Designing a minibinder against an N-acyl-L-homoserine lactone synthetase

This site on a Bacteroidota N-acyl-L-homoserine lactone synthetase mixes nonpolar side chains with charged and polar groups across helices, strands and loops. A binder has to cover the greasy surface without stranding polar atoms that would otherwise bond to water.

Target sequence: MIRIRAFRAIEDPETCEKFIDGHTRVLHSVGVKKVTSNKADWMYWASVFVMVVEDTETGEVLGGARIHAHDGINPLPVEDATGYMDEKVVPYIAECGKTGTGEICGLWNSMKVAGMGFGSVFLSRASVALVEQIGLNNLLALCAPYTVRPAKIFGYSVVEEIGNNGTFYYPKLDLLATFMVMKDAIGMPDALSAEKDRVIELRKNPFAIVKETTKVAEVEISYDLKITDLPKDTFHIK

Starting minibinder, 72 residues: MDFVFFFADDRDLVEELVDRFSDEDRSPALQAALRDLKSASDDFFDNDDEDALAAFRRFRRSLQNFIDARNQ

Folding the sequences together gives this model.
């Protein structure tokens, strides 16, 4: 059976190691070799929340994503990636943080499940379901060109006032990244209505077992999306 | 750098891989694997009929073959 499970990074270091191994392997497979030097630091931060796609029979981690809640202490990955290029980035994030902000990042799936929607649909859906528990009202993303359209389906929009109309160019990677925000991650007014409905259902039933439709088959997914309770203002920046 | 979405669920990702590797001075094996991946990706993502599972199996095999050729 496939399980999509959420947890605080500090509560499960063994699964964080599996996450890092799988993520690195996929990046290497597509030619991204020296991107991660000290990414393991996030697994020791109380503000980091992790989702994994697991095969419950083998214990293999087949995909995942992270949400970094902005705590005003540890920089978000997008601050490190873009802040030196535009001084408006840090103040923008600080303003978002007044009502709770974070960043979805490190989204990957194993090549074993490629094309089945685990990254583009199921993990994306789960990430937005989690923001309410974490106390985030908006959610940030730094998107590769091929992920901008999937992000817009969930209601992200381009932050055009920063960078070059929301974009940042990385010459060594020949990559144009787009800085995006889901301004209302709770209400999701700009999401495709079918995706919003599924997120709301996952919030109501975070332990659901659902027969999910993929392009090739129906897959039974066990969700485990309840994280330890935190005060709702934990990540509101003062 | 941690990009938000990195997955092989979308034709646009396969097109990105083609762009990154098509013009490099690479082995003939890698170039053949890349062409097969592009072809298999097109067949899979354009498939609306009863053979979707067969197209998926070919796509996944071509993706693995590309990974193997790249790691030589």
């Amino acid at each position: 059976m496939i399980r999509i499970r959420a947890f605080r990074a500090i509560e499960d270091p063994e699964t964080c190691e599996k996450f890092i191994d799988g993520h690195t392997r996929v990046l290497h497979s597509v030619g991204v070799k020296k991107v991660t030097s000290n990414k393991a630091d996030w697994m020791y931060w109380a503000s980091v929340f992790v989702m994994v796609v697991e095969d419950t029979e083998t214990g293999e981690v087949l995909g995942g994503a992270r949400i970094h809640a902005h705590d005003g202490i540890n920089p978000l990955p997008v601050e490190d990636a873009t802040g030196y290029m535009d001084e408006k980035v840090v103040p923008y994030i600080a303003e978002c943080g007044k009502t709770g902000t974070g960043e979805i990042c490190g989204l990957w799936n194993s090549m074993k499940v490629a094309g089945m929607g685990f990254g583009s649909v199921f993990l994306s859906r789960a990430s937005v379901a989690l923001v309410e528990q974490i106390g985030l009202n908006n959610l940030l993303a730094l998107c590769a060109p091929y992920t901008v359209r999937p992000a817009k389906i969930f209601g992200y929009s381009v932050v055009e006032e920063i960078g070059n109309n929301g974009t940042f160019y990385y010459p060594k990677l020949d990559l144009l990244a787009t800085f995006m925000v889901m301004k209302d991650a709770i209400g999701m007014p700009d999401a495709l209505s079918a995706e919003k409905d599924r997120v709301i259902e996952l919030r109501k039933n975070p332990f659901a077992i659902v027969k999910e439709t993929t392009k090739v088959a129906e897959v039974e997914i066990s969700y485990d999306l309840k994280i330890t309770d935190l005060p709702k203002d934990t990540f509101h920046i003062k | 750098m941690d990009f938000v979405f990195f997955f092989a669920d979308d034709r646009d990702l396969v097109e990105e891989l083609v762009d990154r590797f098509s013009d490099e001075d690479r082995s003939p094996a890698l170039q053949a694997a890349l062409r097969d991946l592009k072809s298999a990706s097109d067949d899979f993502f354009d498939n609306d009929d009863e053979d979707a599972l067969a197209a998926f199996r070919r796509f996944r095999r071509s993706l693995q073959n590309f990974i193997d050729a790249r790691n030589q």

All structures and outcomes here are computed, with no lab measurement behind them. Each candidate carries binder substitutions chosen by a script and is compared with the parent sequence, the best design up to that point.

Candidate 1. The L13A and F44I variant is predicted to be a worse binder than the parent sequence. Both substitutions shrink hydrophobic side chains, in binder helices 1 and 2 respectively. Neither design is placed reliably on the target, so contacts cannot explain the drop.

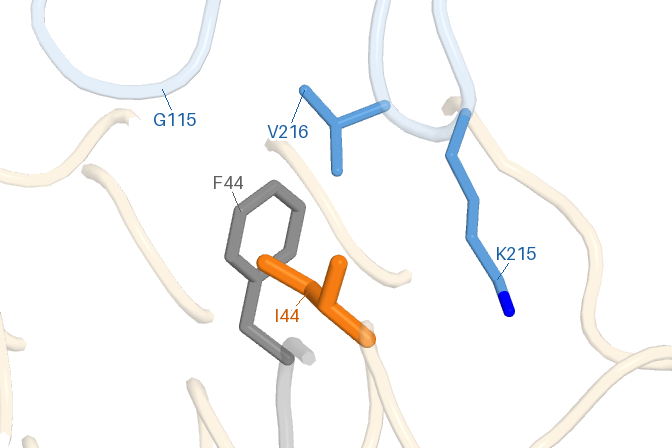
F44I near target Gly115, Lys215 and Val216, with the old side chain gray, the new one orange and target residues blue. Each close-up shows one of several predicted models, with close polar atoms joined by dashes; the text goes by what most predictions agree on, which may be fewer bonds.

Candidate 2. When you put F44P and I67E into the binder, predicted affinity falls. Proline may disrupt helix 2, while glutamate puts a charge at a nonpolar position in helix 3. The binding geometry is uncertain, and either could be responsible.

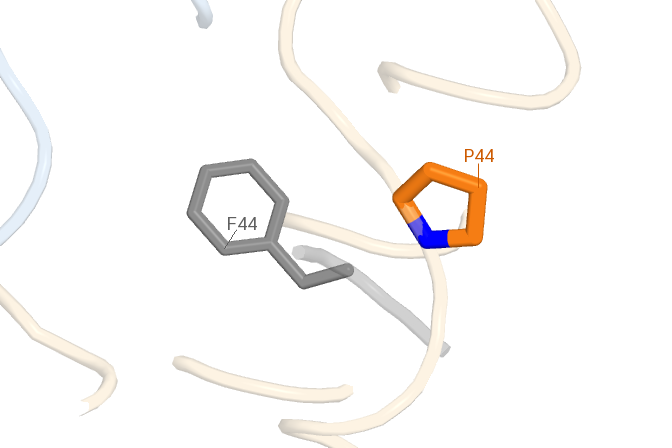
F44P, with the old binder overlaid on the new pose and no target residue close enough to draw.

Candidate 3. R20L and I67E on the binder leave predicted binding about flat. Helix 1 loses a positive charge and helix 3 gains a negative one, but no dependable arrangement on the target emerges. The parent sequence stays.

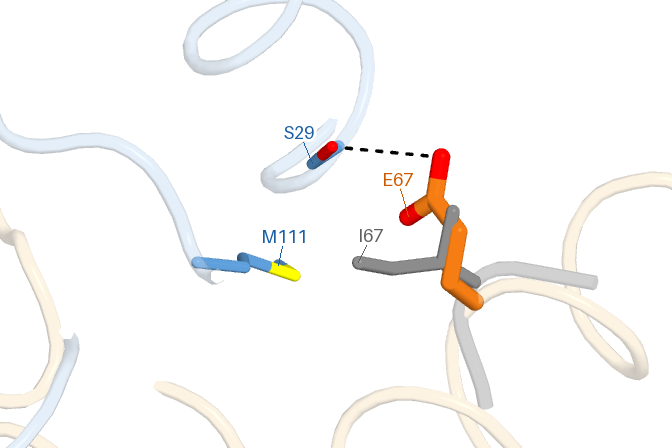
I67E near target Ser29 and Met111.

Candidate 4. With F56Y, F59L and R60K, the binder's modelled hold is essentially unchanged. These helix 3 substitutions preserve aromatic, hydrophobic and cationic character respectively, which may be why they matter little. The placement remains unresolved, and none is kept.

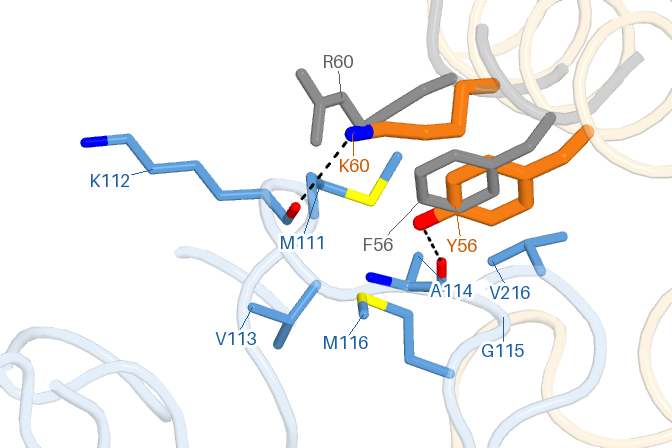
F56Y and R60K beside target Met111 through Met116 and Val216.

Candidate 5. For the L13Y, F44L and F59A variant, computed affinity declines. Helix 1 gains an aromatic ring while helices 2 and 3 each lose one. Without a trustworthy complex, effects on the fold and on the interface cannot be separated.

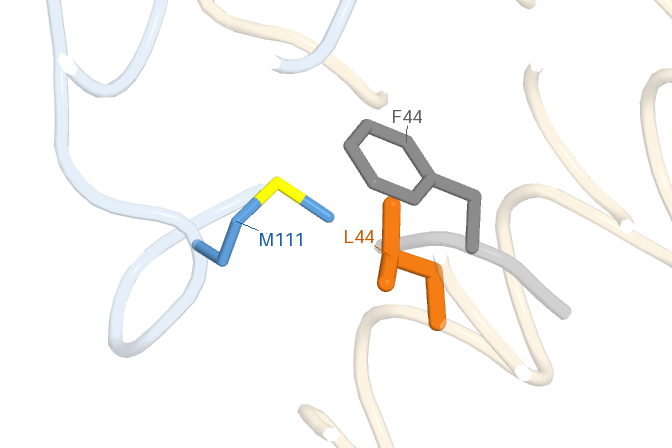
F44L near target Met111, with the old binder overlaid on the new pose.

Candidate 6. With F6Y, F56I and R60A in place, predicted binding falls. The binder's N-terminal loop gains a hydroxyl, and helix 3 loses a ring and a positive charge. The model is again too uncertain to show which matters.

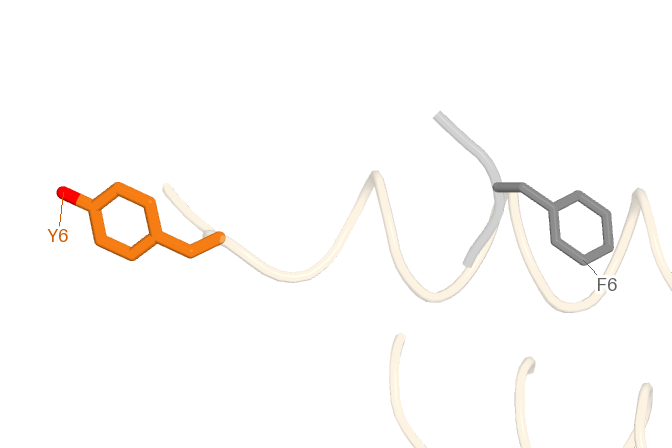
F6Y, with the old binder overlaid on the new pose and no target residue within drawing range.

Candidate 7. The R60E variant is expected to bind the target less well than the parent sequence. No reliable contacts account for this, but the lone charge reversal suggests that an acid is unwelcome here. That fits the level candidate containing Lys60 and the weaker one containing Ala60, although both carry other changes.

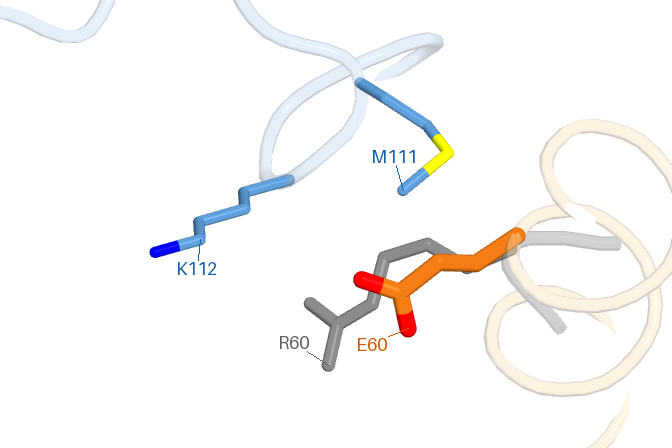
R60E near target Met111 and Lys112.

Candidate 8. Putting V4L, R20E and F66Q into the binder lowers predicted affinity. These enlarge a loop residue, reverse a charge in helix 1 and replace a helix 3 ring with an amide. The binder's position is unsettled, leaving the cause open, and the starting design remains the parent sequence.

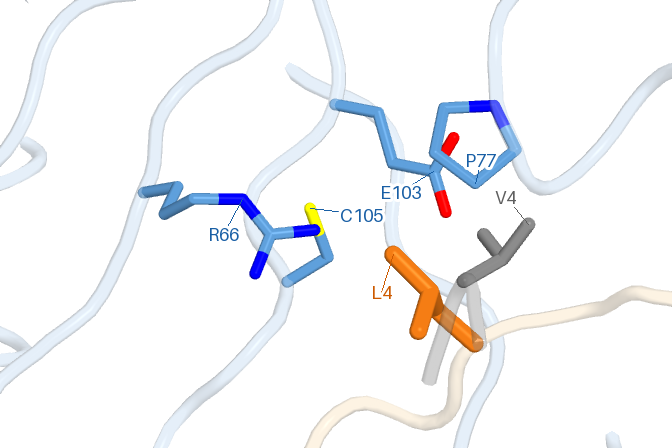
V4L near target Arg66, Pro77, Glu103 and Cys105, with the old binder overlaid on the new pose.

Candidate 9. F56H on the binder sends predicted binding up. The Phe56 design has no well-defined placement, whereas His56 in helix 3 hydrogen-bonds to the backbone of target Ala114 and rests against target Met116 and Val216. Histidine keeps a flat ring while adding nitrogens that can pair with a loop's exposed backbone, which plausibly explains the gain. Isoleucine cannot make that bond, and tyrosine holds its polar group farther out. F56H is carried forward.

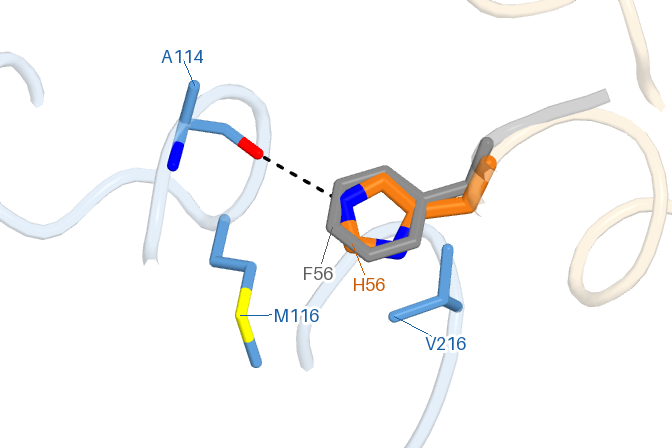
F56H with target Ala114, Met116 and Val216.

Candidate 10. With D9T and D19Q, the modelled hold tightens greatly. Binder Asp9 only grazes target Ser120, while Thr9 sits against Ser120 and Thr147 and bonds to the latter through its own backbone. In helix 1, Asp19 has no lasting contact, but Gln19 meets target Asp174. Threonine's methyl group may improve packing, and neutral glutamine may relieve repulsion between acids, but neither is tested alone. The binder also shifts: its Asp2, Val4 and Phe5 gain contacts with target Thr36, Ser37 and Pro77 respectively, while its Phe3 leaves target Leu142 and its Phe6 leaves target Leu107 and Thr147. Both substitutions join the parent sequence.

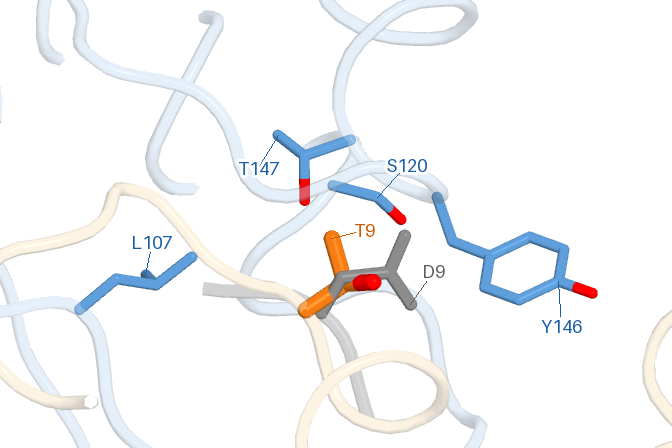
D9T with target Leu107, Ser120, Tyr146 and Thr147, the old binder overlaid on the new pose.

Candidate 11. For the A8I variant, predicted affinity declines sharply. Ala8 in the binder's loop lightly brushes target Leu107, Ala144 and Thr147. Ile8 presses on Ala144, but binder Phe3 loses target Leu175. A bulky, branched side chain probably fits here only by disturbing the surrounding loop, so closer local contact need not mean a better interface.

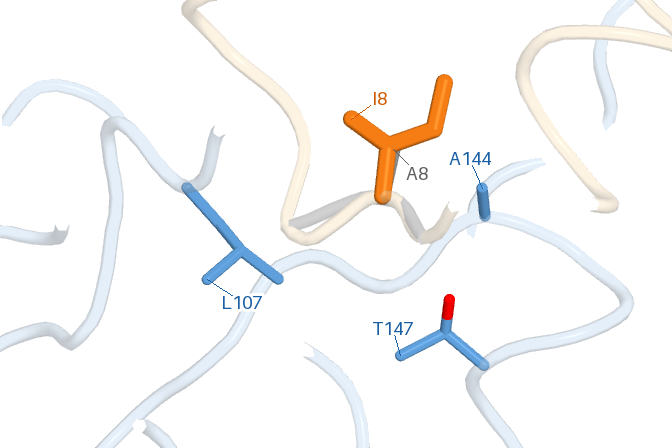
A8I with target Leu107, Ala144 and Thr147.

Candidate 12. With F6L, D12P and F59W in place, computed binding falls steeply. Binder Phe6 lies among target Leu142, Tyr170, Leu173, Leu175 and Ala177, whereas Leu6 meets target Ile104, Cys105 and Leu107 in a shifted pose. Pro12 still touches target Tyr146 but loses the hydrogen bonds that Asp12 makes to Tyr146 and Thr147. Trp59 keeps the contact with target Ala114 and adds Gly115. The new contacts apparently fail to repay the lost aromatic packing and hydrogen bonds, though each substitution's share is unknown.

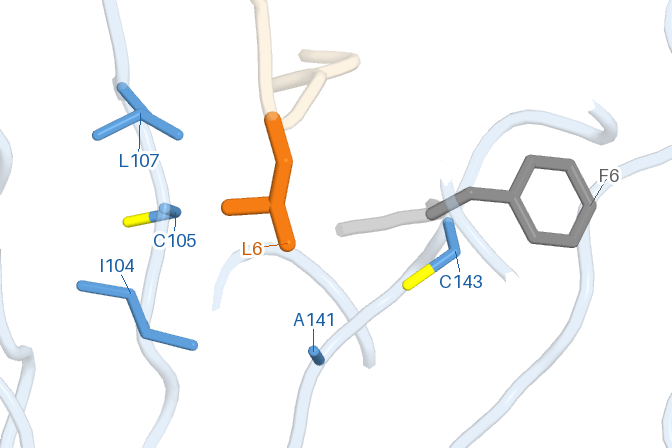
F6L with target Ile104, Cys105, Leu107, Ala141 and Cys143, the old binder overlaid on the new pose.

Candidate 13. The F7M, F44Y and R70L variant is a better predicted binder than the parent sequence. Flexible Met7 keeps the backbone bonds of Phe7 and its place against target Ile104, Leu107 and Cys143, trading packing with Ala141 and Thr147 for Cys105. Tyr44 retains the contacts of Phe44 with target Gly115, Lys215 and Val216 and adds a bond to the Gly115 backbone, presumably through its hydroxyl. Leu70 settles on target Val30, a nonpolar residue that Arg70 only skims. Any of these could help, even as binder Val4 loses target Ser37 and binder Thr9 loses target Ser120. All three are carried forward.

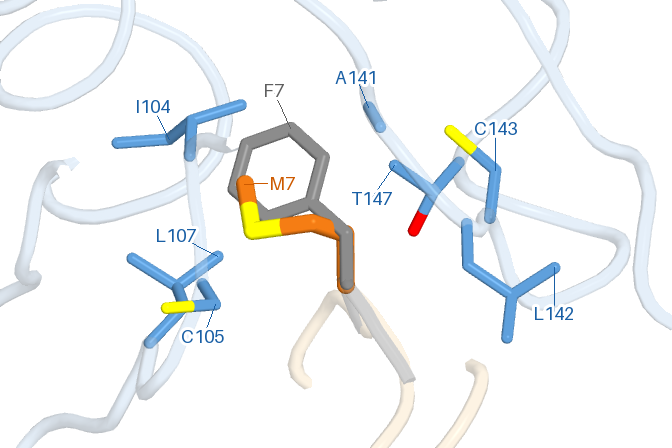
F7M among target Ile104, Cys105, Leu107, Ala141, Leu142, Cys143 and Thr147.

Candidate 14. When you introduce A8L, D46S and L63Y, predicted affinity falls. Leu8 leans on target Ala144, which Ala8 only brushes, and binder Phe3 moves from target Leu175 to Leu27, Val32 and Leu173. Binder position 46 has no stable contact either way, and Tyr63 adds target Val30 to the Met111 contact of Leu63. The resemblance to A8I suggests crowding at position 8, although the other substitutions may contribute.

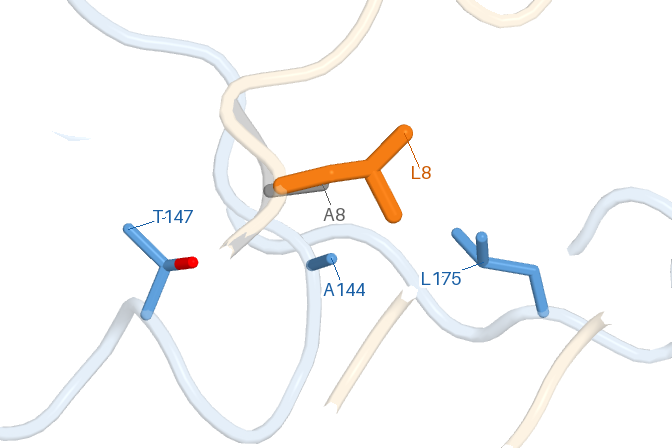
A8L with target Ala144, Thr147 and Leu175.

Candidate 15. M1N, F3Y and L63Y on the binder bring modelled binding down. Met1 lies against target Ala81 and Tyr170, while the shorter, polar Asn1 touches target Val32 instead. Tyr3 and Tyr63 keep their predecessors' partners, target Leu175 and Met111, and binder Ile67 slips from target Val30 to Ser29. Lost hydrophobic contact at the N-terminus is one possible cause, but Tyr63 also appears in the previous weaker candidate.

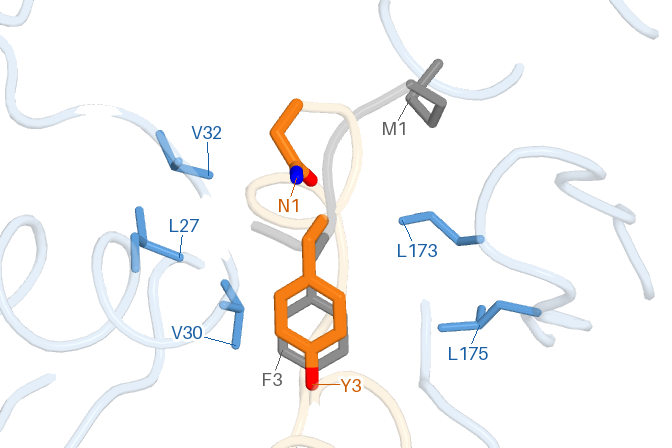
M1N and F3Y near target Leu27, Val30, Val32, Leu173 and Leu175, with the old binder overlaid on the new pose.

Candidate 16. With V4T and L17A, the predicted hold is about the same. Thr4, similar in shape to valine, keeps the contact with target His23. Ala17 only just reaches target Val30 and Val32, whereas Leu17 rests on Val30. New contacts, from binder Met1 to target Asp80 and from binder Phe3 and Leu13 to target Val32, may compensate. Neither substitution is kept.

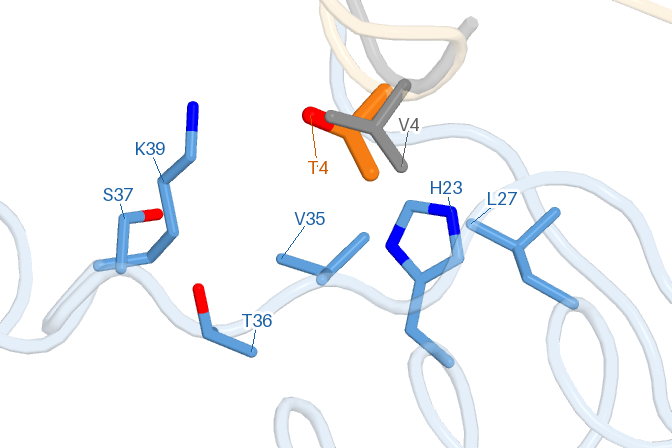
V4T near target His23, Leu27, Val35, Thr36, Ser37 and Lys39.

Candidate 17. For the D2N, D12Y and E16I variant, computed affinity declines by a wide margin. Asn2 turns a glancing contact with target Thr36 into a hydrogen bond, while Ile16 loses the contact of Glu16 with target Leu173. Tyr12 spreads over target Ala144, Pro145, Tyr146 and Leu175 but gives up the bonds of Asp12 to the Tyr146 and Thr147 backbone and the Thr147 side chain. Binder Thr9 and Gln19 also lose target Thr147 and Asp174 respectively. A small carboxylate suits the free backbone NH groups at the start of this target helix, so its removal is a likely cause here and in candidate 12, though neither isolates it.

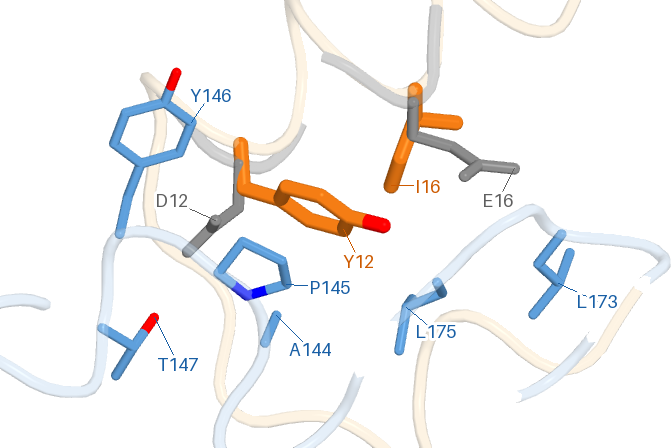
D12Y and E16I with target Ala144 through Thr147, Leu173 and Leu175.

Candidate 18. With F6L and Q19L in place, predicted binding falls. Leu6 keeps target Leu142 and Leu175 but misses Tyr170, Leu173 and Ala177, suggesting that it is too small for the patch that Phe6 covers. Leu19 still meets target Asp174 but, unlike glutamine, offers that acid no polar group. Binder Phe5 also loses target Ala81. Either substitution could explain the decline.

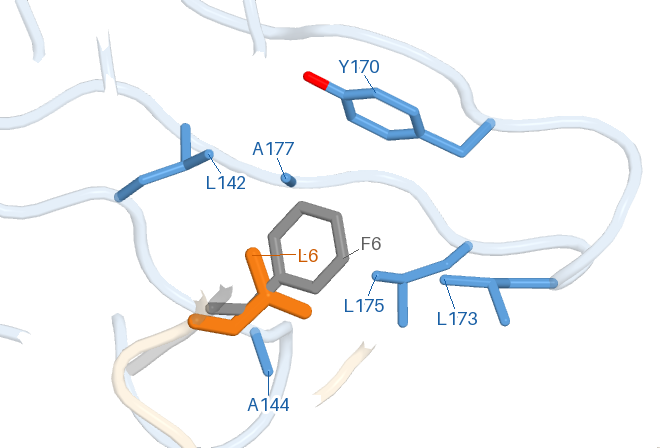
F6L with target Leu142, Ala144, Tyr170, Leu173, Leu175 and Ala177.

The best design overall is candidate 13, which carries F7M, D9T, D19Q, F44Y, F56H and R70L. It is predicted to bind far better than the starting design, and its interface is modelled with confidence.

Final sequence: MDFVFFMATDRDLVEELVQRFSDEDRSPALQAALRDLKSASDDYFDNDDEDALAAHRRFRRSLQNFIDALNQ

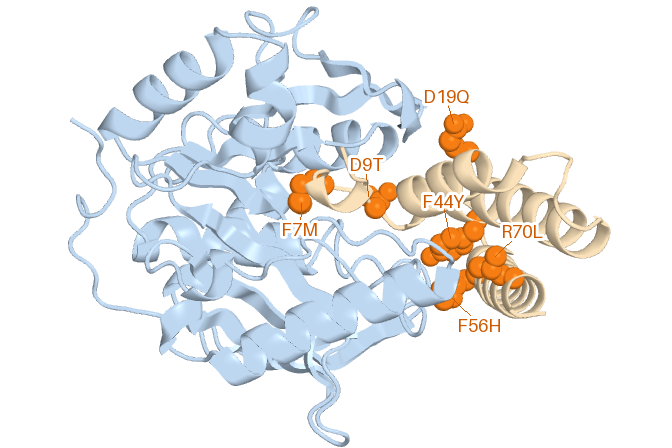
The whole final complex, with the target pale blue, the binder pale orange and side chains that differ from the start as orange spheres.

The predictions favor a hydrophobic N-terminal binder loop lying along the target's strands. Binder Phe6 supplies a broad ring for the patch around target Leu142 and Tyr170, while binder Met7 packs near target Ile104 and pairs its backbone with target Leu142 and Ala144. Position 8 does best small, as alanine. Neutral Thr9 and Gln19 are favored as a pair over aspartates, whereas Asp12 appears worth keeping for its bonds to target Tyr146 and Thr147.

At target Ala114 and Gly115, the predictions favor rings that also hydrogen-bond to backbone: binder His56, supported by a lone substitution, and Tyr44, supported only within a group. Binder Arg60 bonds to the backbone of target Met111 and Lys112, and binder Ile67 and Leu70 give target Val30 nonpolar cover. The clearest things to avoid are bulk at binder position 8 and an acid at position 60. Shrinking Phe6 or replacing Asp12 also looks unfavorable, though that evidence comes from combined substitutions.